User: What surface does this minibinder cover on its target, adenosylcobinamide-phosphate guanylyltransferase from Bacillales?

Target: MHFVTGGYFNGKRNWVKENYTADQWISAYNNAALIEDDSLFSGSTVVLEGLEQWTKNLSEKMVLDEARVYLSRIFDRWLQWEKEDACRRLIIIGTDITKGIVPMEKADRNWRDLTGWVYQDLVTRCSRVDIIWYGLPQTIKGGDNK

Starting binder: GITITLEDAGEDDEDEFAKDITANGAVINDDDSGKQYKAQVLIAKNGIASVEIARLDAKGKLLKLYETENFTFKSDDEADLKALIKKVLKAIQ

Structure prediction before any mutation:
Amino acid sequence: MHFVTGGYFNGKRNWVKENYTADQWISAYNNAALIEDDSLFSGSTVVLEGLEQWTKNLSEKMVLDEARVYLSRIFDRWLQWEKEDACRRLIIIGTDITKGIVPMEKADRNWRDLTGWVYQDLVTRCSRVDIIWYGLPQTIKGGDNK
Amino acid sequence: GITITLEDAGEDDEDEFAKDITANGAVINDDDSGKQYKAQVLIAKNGIASVEIARLDAKGKLLKLYETENFTFKSDDEADLKALIKKVLKAIQ
Repeated sequence: MHFVTGGYFNGKRNWVKENYTADQWISAYNNAALIEDDSLFSGSTVVLEGLEQWTKNLSEKMVLDEARVYLSRIFDRWLQWEKEDACRRLIIIGTDITKGIVPMEKADRNWRDLTGWVYQDLVTRCSRVDIIWYGLPQTIKGGDNK
Repeated sequence: GITITLEDAGEDDEDEFAKDITANGAVINDDDSGKQYKAQVLIAKNGIASVEIARLDAKGKLLKLYETENFTFKSDDEADLKALIKKVLKAIQ
């Protein structure tokens, strides 16, 4: 799995579009639900965009420790799907909500805590991690030059 | 001298969730040292801002990123943005 993160206004979506041709693009910004069941993936290259929005929803509905475990199980299913076929690639995009300006009236401690824990759990499962800043990638894990 | 060129900071679909924030990008060249930088200035409607400045290598890769704490700034004027970037650049040197 390839995790792509960074603050707001850094061009994460555009960077992924420049580096991958997606068969399926599932975006929380278009009100797509979190995909638990990998049978809903189509094609070989799948992009899951807006992980911080899915953690926001979960932070409002669940005890945070339970939400973290729930998402960890989903990440294991996603990783298993990718490993079953050498042609499969899963790209996850999540905004770093602790970067830049976070409006204090919109700040939710539960959301920030869950998102931080979940991002750490996702990083452990990913073979590659990039932070995008001003359209520039900073590969922090698995940086094979392409 | 220091040359600052303002540019658009790039707009993604996720930016709809940050409607109260304006992003301003800049390219910075220090003609005396030959060092290159990029900056991003974020300004919220409530007047809270931050500045990020990165030094680039000769290939345009990010060497080091500096980010300010949040501070009060209420301007959209280009001269004020350039002055702010220059002030932050001096502070990190």

Model: It covers a largely aromatic surface. The binder's sheet lies against the target's W133 and Y134, while a binder loop and the following strand reach the target's Y8, F9 and I101. All structures and binding changes here come from a model's predictions of each variant's interface, not from measurements. Each variant is compared with the template, the best design so far.

User: What does A to W at binder position 39 do?

Model: The predicted effect is strongly negative. This third-strand alanine only grazes the target's W133 and Y134, and with tryptophan the model cannot place the binder reliably. The large ring may not fit within the binder's fold.

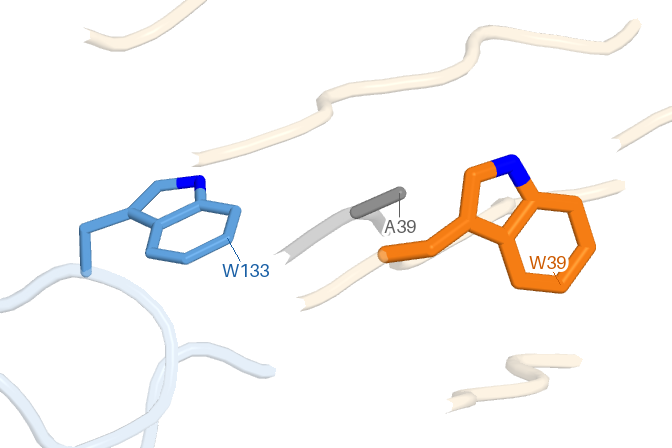
A to W at position 39 beside the target's W133, with the old side chain gray, the new one orange and target residues blue, as in every close-up. In every panel, a dashed line is a polar contact in that particular model; some don't hold up in repeat predictions, and the text doesn't count them.

User: And E to Y at position 7, in the first strand?

Model: It is predicted to be damaging. The glutamate hydrogen-bonds to the target's Y134 and rests against it. Tyrosine yields no dependable binding arrangement, so the cause is uncertain.

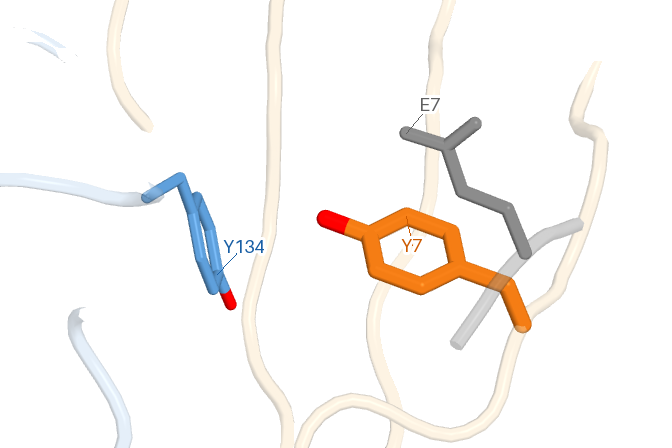
E to Y at position 7, with the target's Y134.

User: What about E to D at both positions 14 and 52?

Model: The pair is predicted to be tolerated, and the template stays. In the loop, the binder's D14 keeps contact with the target's Y29 and adds a salt bridge to R13. On the fourth strand, the shorter acid still hydrogen-bonds to the target's W133. Lost hydrogen bonds to the target's Y134 and G100 may offset the gain.

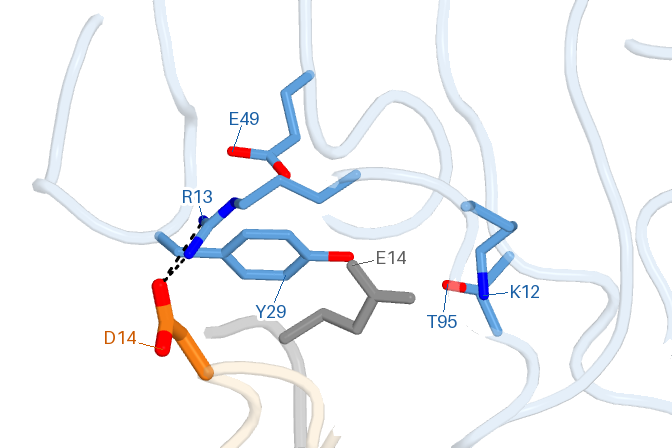
E to D at position 14, near the target's R13 and Y29.

User: How does E to S at position 7 fare?

Model: Predicted affinity holds about level. Serine gives up the hydrogen bond to the target's Y134, while the nearby binder loop gains bonds to the target's N10 and K12. That bond to Y134 looks dispensable, so tyrosine's problem may be bulk.

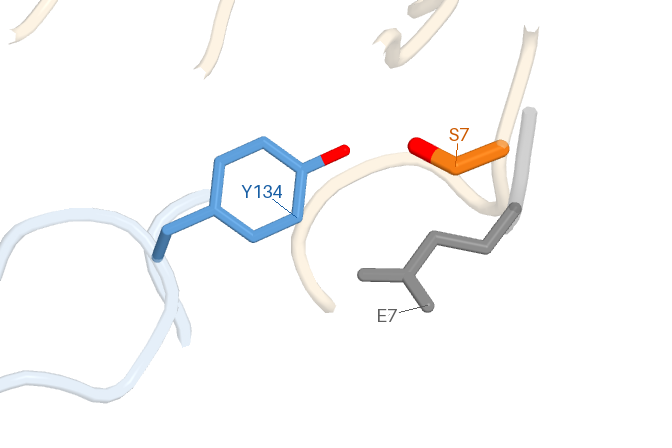
E to S at position 7, beside the target's Y134.

User: What follows from L to I at loop position 62?

Model: Predicted affinity rises sharply, and this becomes the template. Leucine meets only the target's W133, whereas isoleucine also reaches L136 and Q138. Branching nearer the backbone may suit this stretch of target strand. Elsewhere, the binder's F17 gains contact with the target's V102, and its D15 hydrogen-bonds to Y8.

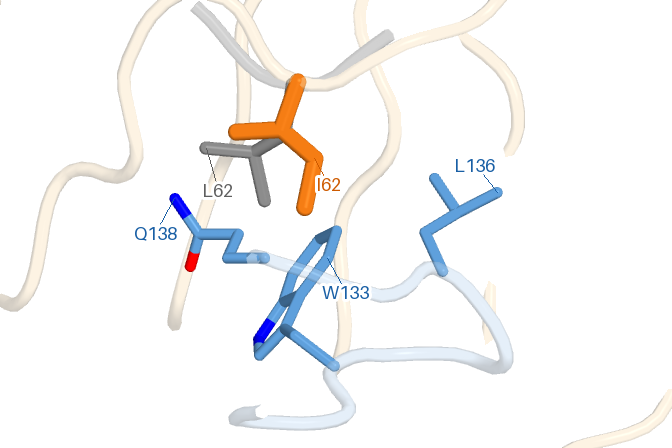
L to I at position 62, with the target's W133, L136 and Q138.

User: And D to N at loop position 13?

Model: The predicted effect is neutral, so it is not kept. Aspartate lies against the target's Y8, bonds to the F9 backbone and forms a salt bridge with K12. Uncharged asparagine merely brushes the target's R13 and Y29, suggesting those interactions add little overall.

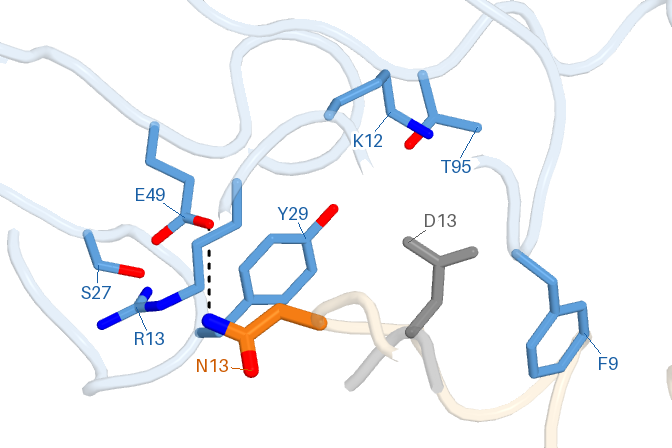
D to N at position 13, among the target's F9, K12, R13 and Y29.

User: What about Q to I at position 40, in the third strand?

Model: This substitution is computed to be favorable and joins the template. Glutamine hydrogen-bonds to the target's N10 and F9 backbone and touches W133. Isoleucine trades those bonds for nonpolar contact with both W133 and Y134. Covering the rings is plausibly worth more, and isoleucine suits a strand.

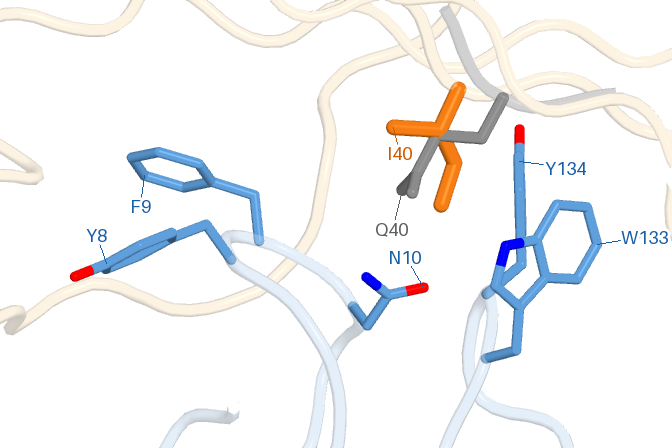
Q to I at position 40, with the target's F9, N10, W133 and Y134.

User: Suppose A to F at position 18 comes with I to L at position 40?

Model: Predicted affinity falls steeply. In the loop, phenylalanine meets the same target residues as alanine, Y8 and F9, while leucine keeps W133 but loses Y134. The binder's D15 also lets go of the target's Y8. Crowding at 18 or poorer fit at 40 could be responsible.

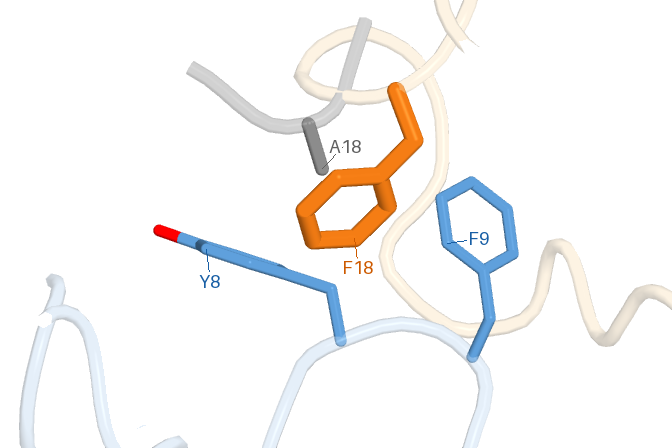
A to F at position 18, beside the target's Y8 and F9.

User: How about D to H at position 15 with E to H at position 67?

Model: Together they are expected to reduce affinity. The loop histidine stays against the target's Q53 and W111 but loses aspartate's hold on Y8. On the fifth strand, histidine gives up glutamate's salt bridge with the target's K99 and finds no lasting partner. Either loss could matter.

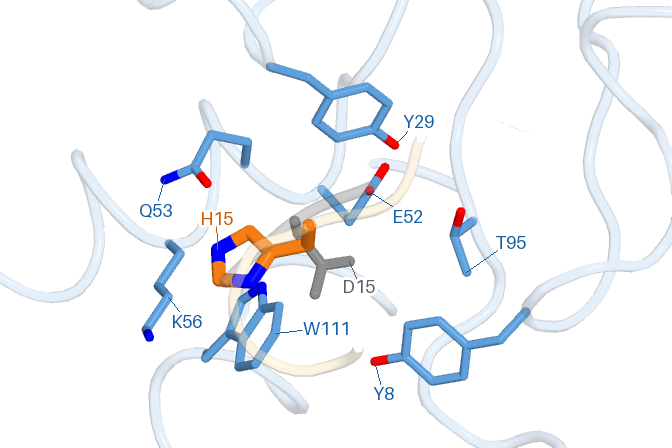
D to H at position 15, near the target's Y8, Q53, K56 and W111.

User: What does G to L at loop position 60 do?

Model: Predicted affinity is essentially unchanged, and the template stands. Leucine, like glycine, only skims the target's L136. The binder's L56 gains contact with that residue, to no evident benefit.

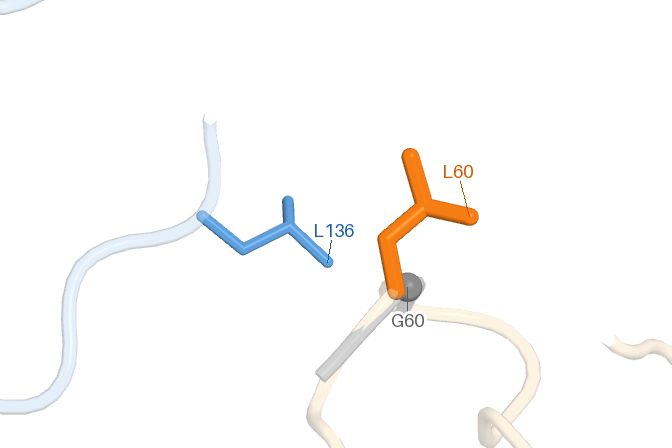
G to L at position 60, with the target's L136.

User: And E to S at position 14 with F to M at position 17?

Model: This pair of loop substitutions is computed to be unfavorable. Phenylalanine nestles among the target's Y8, I101, V102, P103 and W111, and methionine retains only P103. Position 14 shifts from the target's F9 to Y8. Losing the broad ring from a hydrophobic patch is the likelier cause, though it is not isolated.

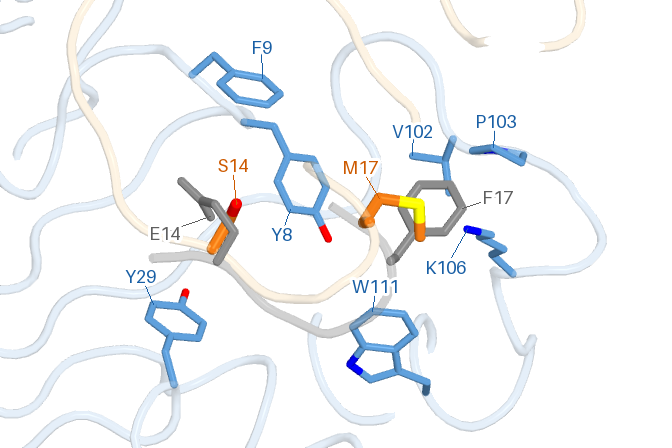
F to M at position 17 and E to S at position 14, with the target's Y8, F9, P103 and W111.

User: What about S to M at position 50, in the fourth strand?

Model: The predicted effect is negative. Serine sits against the target's G100, and methionine extends to I101 as well. However, the binder's A18 leaves the target's F9, and its N70 loses a hydrogen bond to the G100 backbone. The longer side chain may nudge the surfaces apart.

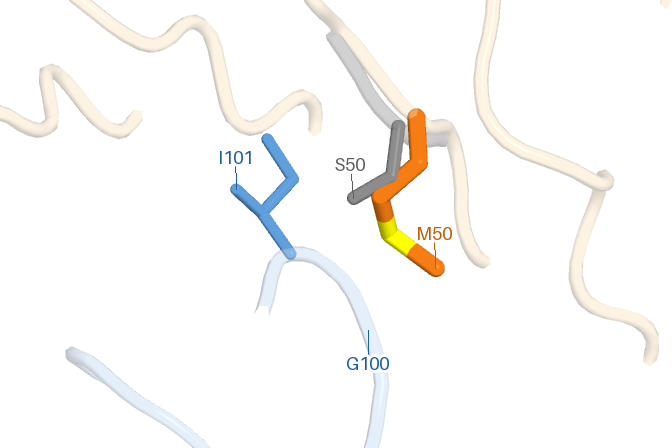
S to M at position 50, against the target's G100 and I101.

User: How does D to T at position 15 compare?

Model: It is predicted to be tolerated, without displacing the template. Threonine stays against the target's E52, Q53 and W111. It loses the hydrogen bond to the target's Y8 but also removes a negative charge beside that E52, and these may cancel. Losing Y8 alone therefore seems not to explain the histidine pair's result.

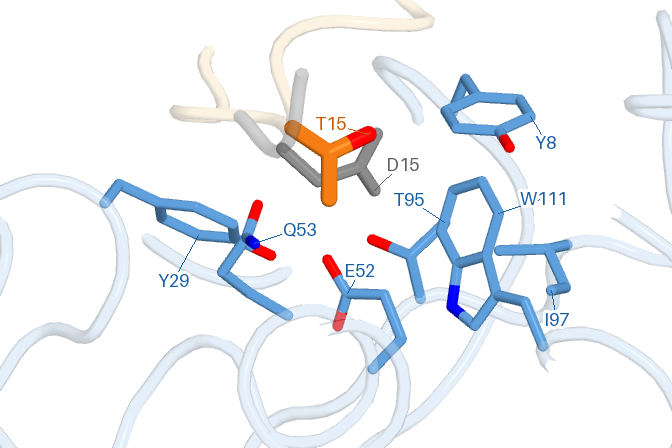
D to T at position 15, among the target's Y8, E52, Q53 and W111.

User: What happens with E to R at binder position 52 and L to I at position 65?

Model: They are expected to reduce affinity greatly. Both strand positions touch the target's W133 before and after, so their own contacts do not explain it. The binder's E67 loses its salt bridge with the target's K99, perhaps disturbed by arginine's positive charge, but neither substitution is tested alone.

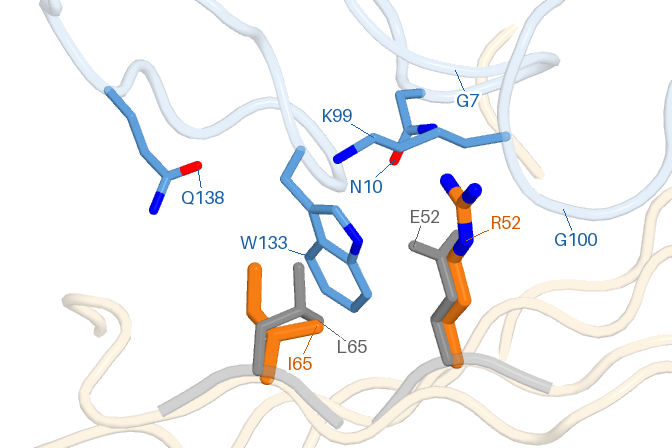
E to R at position 52 and L to I at position 65, near the target's K99 and W133.

User: And I to T at position 40 with S to D at position 50?

Model: This variant is predicted to be severely damaging. Threonine still meets the target's W133 and Y134, and aspartate still meets G100, but the binder's D15 slips off the target's E52, Q53 and W111. A more polar group against the rings, or a charge pressed against the target's loop, could each be costly.

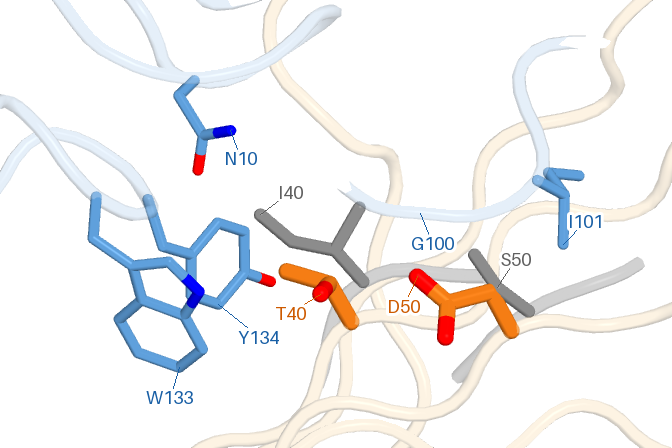
I to T at position 40 and S to D at position 50, with the target's G100, W133 and Y134.

User: What about A to L at position 9 with G to W at position 60, both in loops?

Model: The predicted effect is positive, and both enter the template. Alanine hardly reaches the target's F9, whereas leucine lies against Y134, taking over that packing from the binder's E7. Tryptophan only skims the target's L136, though the binder's L56 gains contact there and its I62 regains Q138. Leucine offers the more direct explanation, but the credit cannot be divided.

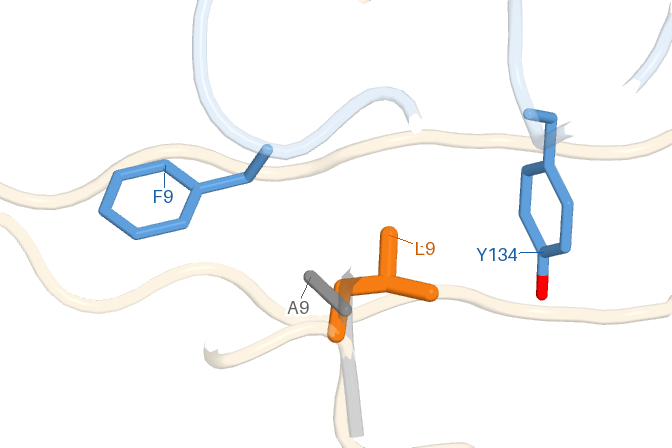
A to L at position 9, with the target's F9 and Y134.

User: How do K to F at position 38 and A to I at position 54 fare?

Model: Predicted affinity falls a long way. Lysine's long chain spans the target's W133 and Y134, while phenylalanine keeps only Y134. Isoleucine meets W133 as alanine does, with more bulk. These strand substitutions may crowd that tryptophan, and the binder's D13 also loses a salt bridge with the target's R13.

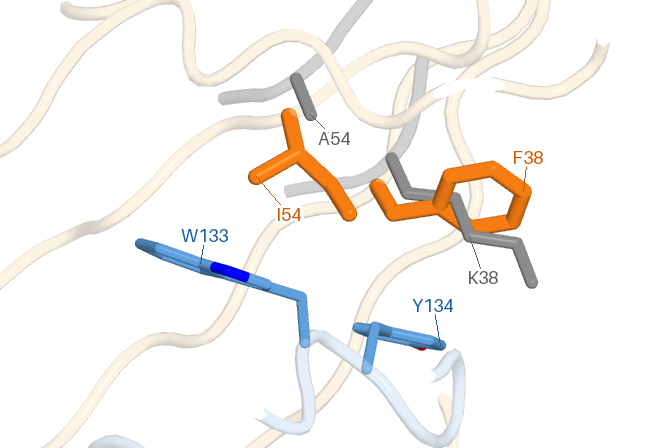
K to F at position 38 and A to I at position 54, beside the target's W133 and Y134.

User: And A to Y at position 39?

Model: It is computed to be unfavorable. Tyrosine is no more engaged with the target's W133 and Y134 than alanine, and the binder's L42, E67 and N70 all lose contact with the target's G100. As with tryptophan, a large ring here may distort the binder's sheet.

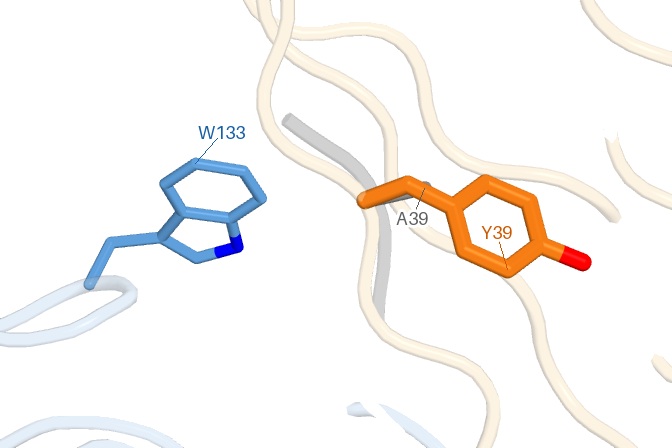
A to Y at position 39, near the target's W133.

User: What does I to N at position 40 do?

Model: Predicted affinity falls. Asparagine hydrogen-bonds to the target's N10 but abandons W133 and Y134. As the comparison with glutamine also suggests, a polar bond here seems a poor exchange for covering the rings.

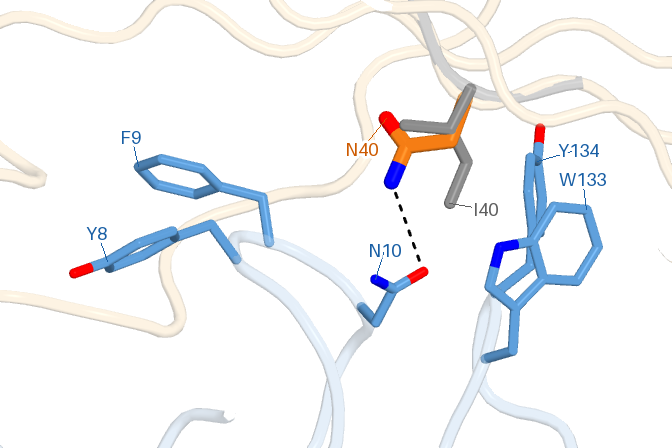
I to N at position 40, with the target's N10, W133 and Y134.

User: Which design comes out best overall?

Model: The one combining L to I at position 62, Q to I at position 40, A to L at position 9 and G to W at position 60. Its predicted affinity is far above the starting binder's, and its interface is modelled with confidence.

Best design: GITITLEDLGEDDEDEFAKDITANGAVINDDDSGKQYKAIVLIAKNGIASVEIARLDAKWKILKLYETENFTFKSDDEADLKALIKKVLKAIQ

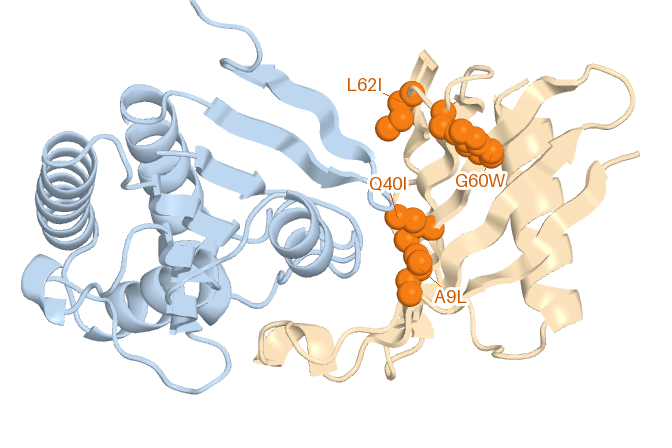
The whole final complex, with the target pale blue, the binder pale orange and side chains that differ from the start as orange spheres.

User: So what does this target want from a binder?

Model: The predictions favor closely fitted nonpolar contact around the target's W133 and Y134. Isoleucine at binder positions 62 and 40 has the clearest support, while L9 helps cover Y134 but is tested only together with W60. The binder's K38, E52, A54 and L65 complete the surface around W133 and appear worth keeping, on evidence from paired substitutions.

At the target's Y8, F9 and I101 to P103, the predictions favor an aromatic ring at binder position 17 and probably a small residue at 18, with I21 and A23 alongside. Small, uncharged serine suits binder position 50, against the target's G100. Individual polar contacts from binder positions 7, 13 and 15 look replaceable.

The substitutions to avoid, by these predictions, are large rings at binder positions 7 and 39, polar side chains at 40, and added bulk or possibly charge at 50.